Engineer: How does a nanobody grip a site where greasy side chains lie among charged ones, without burying a charge that has no partner? The target is a Cupin 2 domain-containing protein from Marinobacterium.

Target sequence: MTQVNNLLTNLPDASTAEVFEALAGAKGVEIERIVSHGQSSPEIGWCEQDRNEWVMVLRGAARIDFDATEDAGLGKSAELREGDSLNIPAGCRHRVGWTTPDFPTVWLAVHYPADQDPFGEAS

Starting nanobody: QVQLVESGGGLVQAGASLRLSCAASGSIDDNRIYSIGWYRQAPGKQRELVAAIKVAFGSINYADSVKGRFTISRDRAKNMVYLQMNSLKPEDTAVYYCNFRIRILLYYEDSWGQGTQVTVSS

A model of the two together, with the target as the first chain:
Amino acid sequence: MTQVNNLLTNLPDASTAEVFEALAGAKGVEIERIVSHGQSSPEIGWCEQDRNEWVMVLRGAARIDFDATEDAGLGKSAELREGDSLNIPAGCRHRVGWTTPDFPTVWLAVHYPADQDPFGEAS
Amino acid sequence: QVQLVESGGGLVQAGASLRLSCAASGSIDDNRIYSIGWYRQAPGKQRELVAAIKVAFGSINYADSVKGRFTISRDRAKNMVYLQMNSLKPEDTAVYYCNFRIRILLYYEDSWGQGTQVTVSS
Repeated sequence: MTQVNNLLTNLPDASTAEVFEALAGAKGVEIERIVSHGQSSPEIGWCEQDRNEWVMVLRGAARIDFDATEDAGLGKSAELREGDSLNIPAGCRHRVGWTTPDFPTVWLAVHYPADQDPFGEAS
Repeated sequence: QVQLVESGGGLVQAGASLRLSCAASGSIDDNRIYSIGWYRQAPGKQRELVAAIKVAFGSINYADSVKGRFTISRDRAKNMVYLQMNSLKPEDTAVYYCNFRIRILLYYEDSWGQGTQVTVSS
């Protein structure tokens, strides 16, 4: 039975480690909530993955850094506040440079196949 | 970190069965596991997915070439992952690798075993 869920109430305690919750998924598409509280990626190295990742900050604040040696069109970094979203293409080297320690940051993350663009038309 | 050791490979005739085992050691929180799976690599080919349990989403995926013949399972209490391989074909000959994929913020980290050889003769 389908129920209404509020992603911003009764947040798990992420003070010592980020918390992941799977929300929905279908072949190749996966939706999850991530709650962080001051965590960031390791300071050395870059992350990349085989799928596109669309993310939105529902609450809190964060910065995503990109490998400036790649011509990905995303610039060097993106600061995200409540309501901001960003698509990280498959193979794009990135890291979470900062999440605010002052209060929880709530992310909505959608992973989807590299051969699709949710914002693209027949391009 | 998670350390993985595969076992159960060997030389068998076509049509036979084998069961691969993967022992996982180390401290791991299921909340951080995205998937647990088996991959294989034949000589001169790229490593390919065989079967995976997507722990985060509660689903299981199989490569088309093994559907109906192979079954992945997990014994969480024993930290064991299994691949039951039935009706083996010469095309299944490969080194089989166990994999754990762990979530870290906006990306994943993979842990791999050293692999176990499966050889299927005609």

Analyst: It has to match nonpolar surface and satisfy polar groups together. Structures and binding changes here are computed, not measured. Numbering is sequential along each chain, not an antibody scheme. Mutations are always in the binder, and each candidate is compared with the reference, the best design so far.

Engineer: How would you characterise S59E + Y108F? S59 has no steady contact, while Y108 hydrogen-bonds to target R51 and rests against H111.

Analyst: Predicted binding is severely impaired, with no reliable placement of the binder. Phenylalanine lacks the hydroxyl that could serve R51, and glutamate adds charge, so either may be responsible.

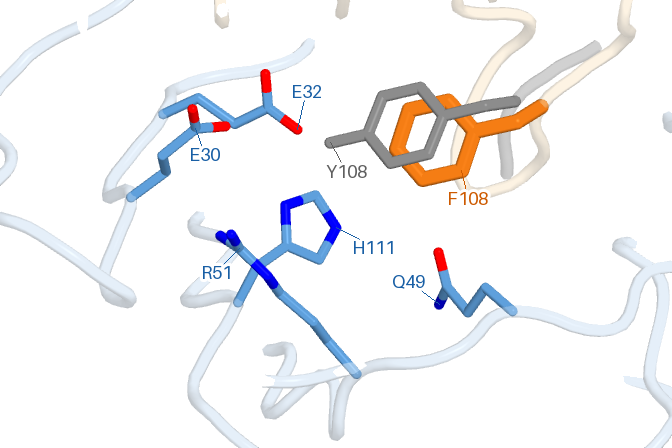
Y108F near target Q49, R51 and H111, with the old side chain gray, the new one orange and target residues blue. Here and below, any dashes link polar atoms that lie close in one sampled model; the discussion ignores those that don't recur across predictions.

Engineer: Does F57G + L105F + L106V + Y108R favour binding? F57 lies on target A22, A24 and E30. L105 and L106 both touch target V96, and their backbones bond to E18 and to Q49 and H94, respectively.

Analyst: It strongly disfavours predicted binding, and the pose becomes uncertain. Losing a ring, reshaping both leucines and putting arginine near target R51 could each hurt.

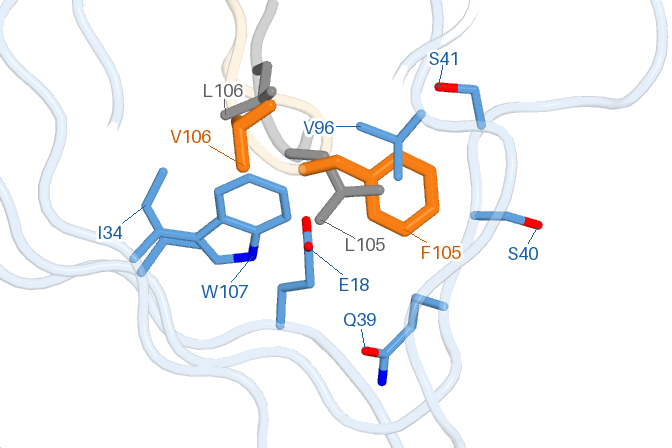
L106V and L105F with target E18, I34, V96 and W107.

Engineer: Is I36V + I104Y better or worse? I36 has no steady contact, and I104 only grazes target E18 and F20.

Analyst: Better, as predicted, so it becomes the reference. Neither position gains contacts. However, binder L105 picks up target I34 and W107 while leaving S40, Y107 reaches target P42, and L106 leaves target E53. The pair may seat the CDR3 loop better.

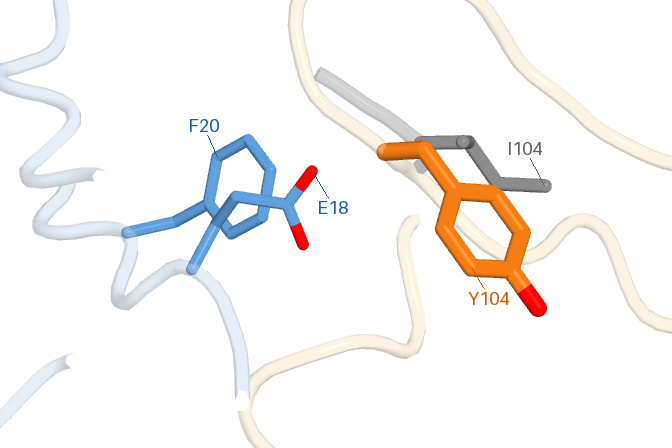
I104Y beside target E18 and F20.

Engineer: Gain, loss or neutral for N31S + K54R + S59N + Y104I? N31 hydrogen-bonds to the backbone of target F20, and K54 pairs with E30 and touches F119.

Analyst: A large predicted loss, without a dependable pose. Serine may fall short of F20, and arginine keeps the charge but changes the geometry. The position 104 reversal confounds both explanations.

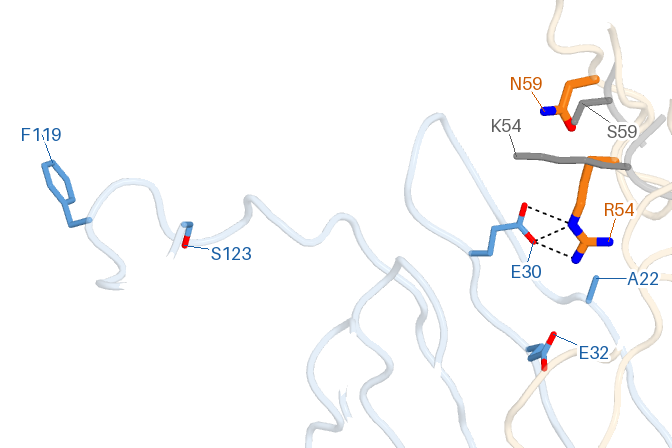
K54R and S59N with target E30, E32 and F119.

Engineer: Would N31D + F57L + R103D be worth keeping? F57 now covers target A22, E30, I31 and E32, while R103 rests on F20 and forms a salt bridge with E32.

Analyst: No, predicted binding falls sharply and no convincing pose emerges. Aspartate at 103 would turn attraction to target E32 into repulsion, a plausible cause, though not an isolated one.

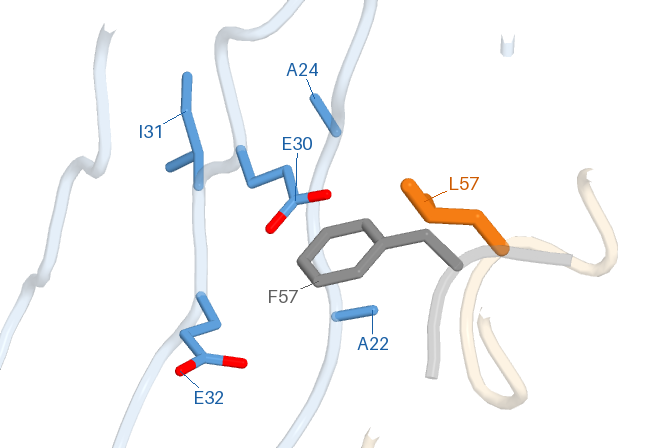
F57L, overlaid on the earlier pose, with target A22, A24, E30, I31 and E32.

Engineer: Does L105S + L106F + Y108G strengthen or weaken binding? L105 touches target E18, I34, V96 and W107; L106 touches I64, V96 and W107; Y108 meets Q49 and R51.

Analyst: It is predicted to weaken it greatly, leaving the placement unresolved. Serine and glycine give up nonpolar surface, and phenylalanine may not fit the leucine's space.

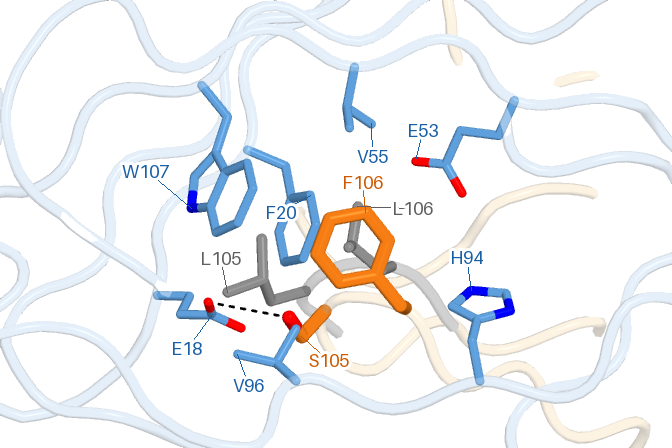
L106F and L105S with target V55, H94, V96 and W107.

Engineer: How would you characterise R103N + L105Q + L106F + Y107H? Besides the arginine and leucines, this changes Y107, which lies against target S41, P42 and C47.

Analyst: Heavily impaired in the prediction, with no trustworthy pose. Asparagine cannot form the salt bridge to target E32, and glutamine brings a polar amide to a greasy patch. Both could contribute.

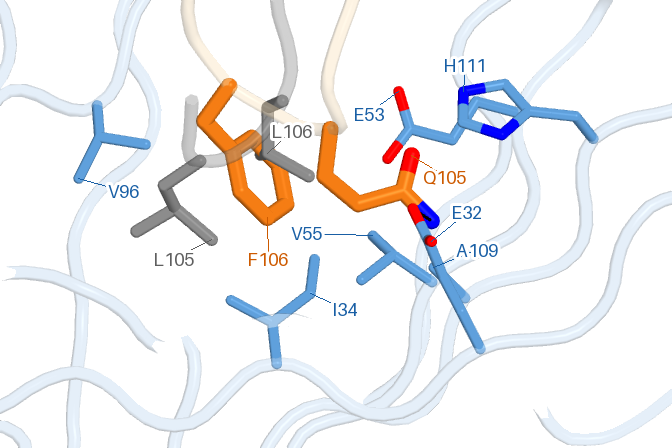
L106F and L105Q with target E32, I34, V55 and V96.

Engineer: Does N31G + R32W + L106T + Y108M favour binding? R32 forms a salt bridge with target E18, and the others hold F20, the patch around V96, and R51.

Analyst: It strongly disfavours modelled binding, and the binder finds no clear position. Polar partners for target F20, E18 and R51 probably vanish together, so I cannot apportion blame.

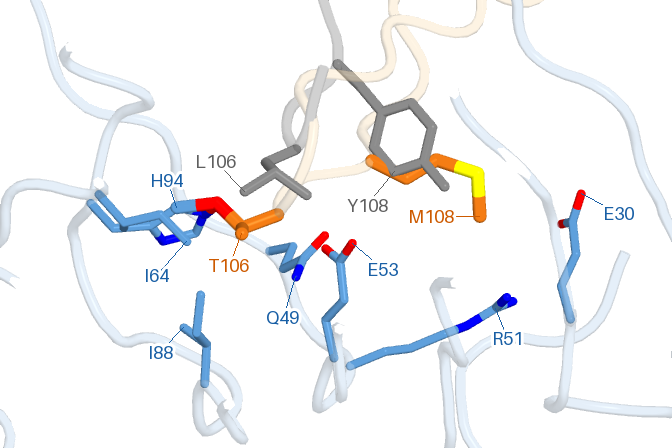
L106T and Y108M with target Q49, R51, I64 and H94.

Engineer: Is D29S + Y104I better or worse? D29 has no steady contact, and Y104 just brushes target E18 and F20.

Analyst: Predicted to be far worse, with an uncertain pose. The contacts do not explain it. Tyrosine might support the loop in this background, although the starting design docks with isoleucine there.

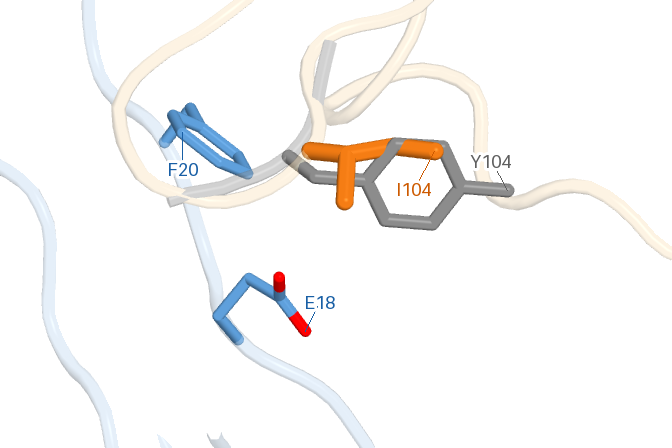
Y104I beside target E18 and F20.

Engineer: Gain, loss or neutral for A56G + G58R + I102L + E109A? A56 skims target A22, and the rest make no steady contact.

Analyst: A predicted gain, and this becomes the reference. The mutated positions gain no contacts, but binder K54 now also packs against target E30. Adding arginine and removing glutamate may suit this acidic target, though no single mutation can be credited.

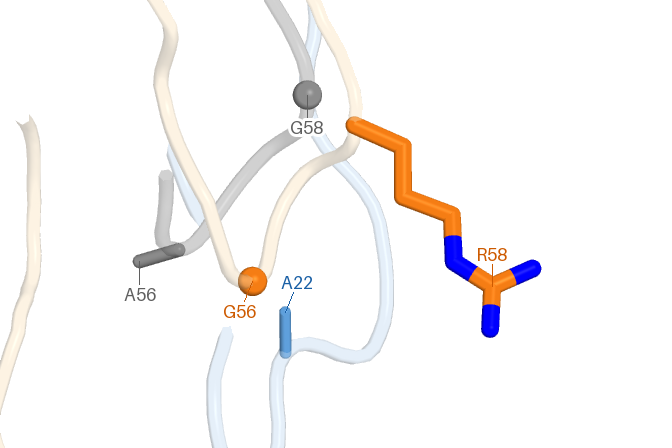
A56G and G58R near target A22.

Engineer: Would N31W + F57E + Y107T be worth keeping? N31 touches target V19 and bonds to F20, F57 covers A22, A24, E30 and I31, and Y107 meets P42 and C47.

Analyst: No, predicted binding drops steeply, and the pose shifts. W31 lies on target A17 and F20, T107 bonds to the backbone of target H94, and Y104 reaches target S41 and P42. But E57 sits near the like-charged target E30, and binder Y34 loses its hydrogen bonds to E30 and R51. The new contacts apparently cannot compensate.

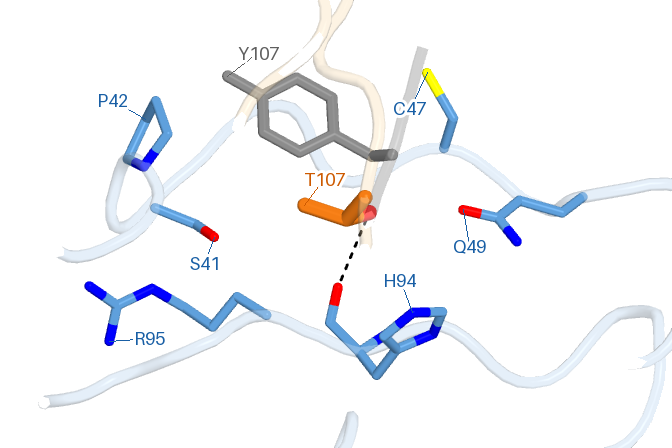
Y107T with target P42, C47, H94 and R95.

Engineer: Does R32L + F57V + L105G strengthen or weaken binding? R32 pairs with target E18, F57 covers the area around A22, and L105 reaches I34, V96 and W107.

Analyst: It is predicted to weaken it markedly, with no credible pose. The likely cost is a lost salt bridge plus reduced packing in both CDR2 and CDR3.

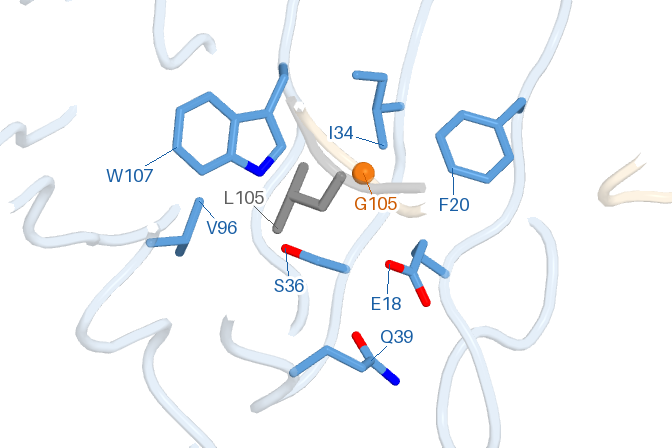
L105G, overlaid on the earlier pose, with target E18, I34, V96 and W107.

Engineer: How would you characterise Y104G + L105A + L106Y + Y107I? This stretch runs from target E18 and F20, across V96 and W107, to P42 and C47.

Analyst: Predicted binding is badly impaired, and the placement is unreliable. Glycine may loosen the loop, alanine underfill its space and tyrosine crowd the neighbouring one.

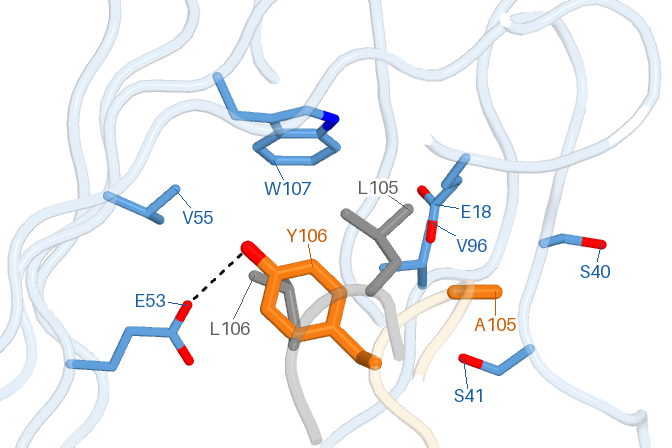
L106Y and L105A with target E18, V55, V96 and W107.

Engineer: Does D29S + G56A + S59E favour binding? D29 and S59 have no steady contacts, and G56 grazes target A22.

Analyst: It favours predicted binding and becomes the reference. A56 brushes target A22 and E32, and binder L106 regains target V55. Yet K54 loses its packing on target E30, and E59 sits near that same acid, so the contacts explain little. D29S and S59E are tolerated here, which casts suspicion on their earlier partners, Y104I and Y108F, although the backgrounds differ.

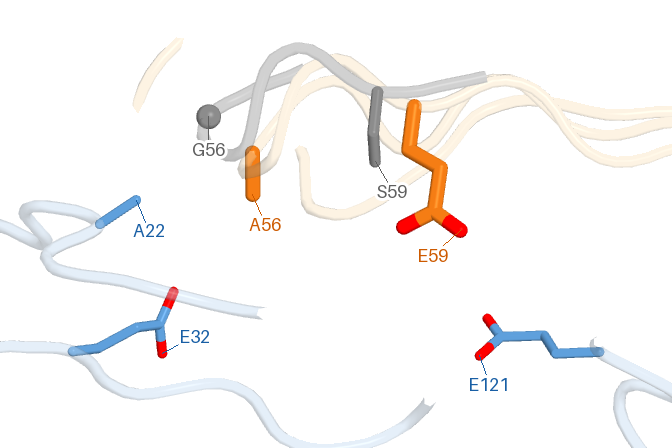
G56A and S59E with target A22, E32 and E121.

Engineer: Is F57L + E59D + L106I better or worse? F57 covers target A22, E30, I31 and E32; E59 is near E30; L106 nestles against V55, I64, V96 and W107.

Analyst: Far worse in the prediction, with no settled pose. These mutations look conservative, but isoleucine branches nearer the backbone and leucine lacks a flat ring, so shape may matter as much as greasiness.

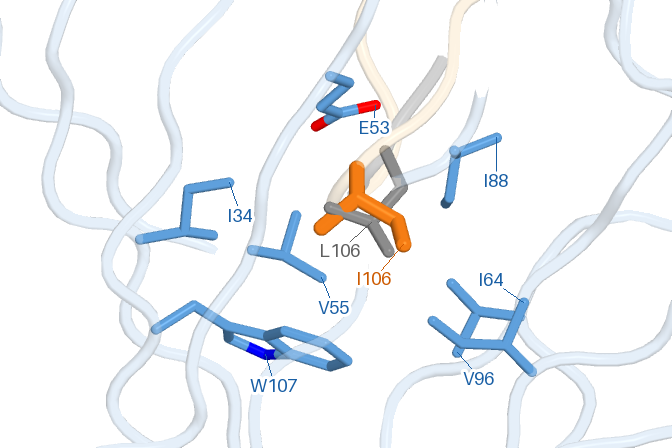
L106I with target V55, I64, V96 and W107.

Engineer: Which design comes out best overall?

Analyst: The one carrying D29S + I36V + G58R + S59E + I102L + I104Y + E109A, with position 56 back to alanine. It is predicted to bind far better than the start, with a confidently modelled interface.

Its sequence: QVQLVESGGGLVQAGASLRLSCAASGSISDNRIYSVGWYRQAPGKQRELVAAIKVAFREINYADSVKGRFTISRDRAKNMVYLQMNSLKPEDTAVYYCNFRLRYLLYYADSWGQGTQVTVSS

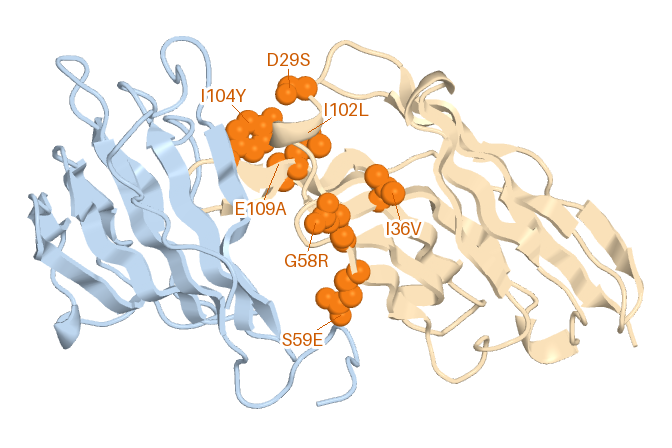
The whole final complex, target pale blue and binder pale orange, with side chains that differ from the start as orange spheres.

Engineer: What does this target want from a binder?

Analyst: The predictions favour leucines at binder 105 and 106 against target I34, V55, I64, V96 and W107, with their backbones bonded to E18, Q49 and H94. They favour aromatic rings at binder 57, over target A22 and I31, and at 107, against target P42 and C47. Around these, binder R32, K54 and R103 supply positive charge for target E18, E30 and E32, respectively. Binder N31 bonds to the target F20 backbone, Y34 to target E30 and R51, and Y108 to target R51.

They argue against resizing the leucines, removing those polar partners or putting acids at 57 or 103. These mutations always come in groups, so each individual requirement is an inference. The predicted gains come from positions with little or no direct contact, which favours keeping the contact residues and tuning their surroundings.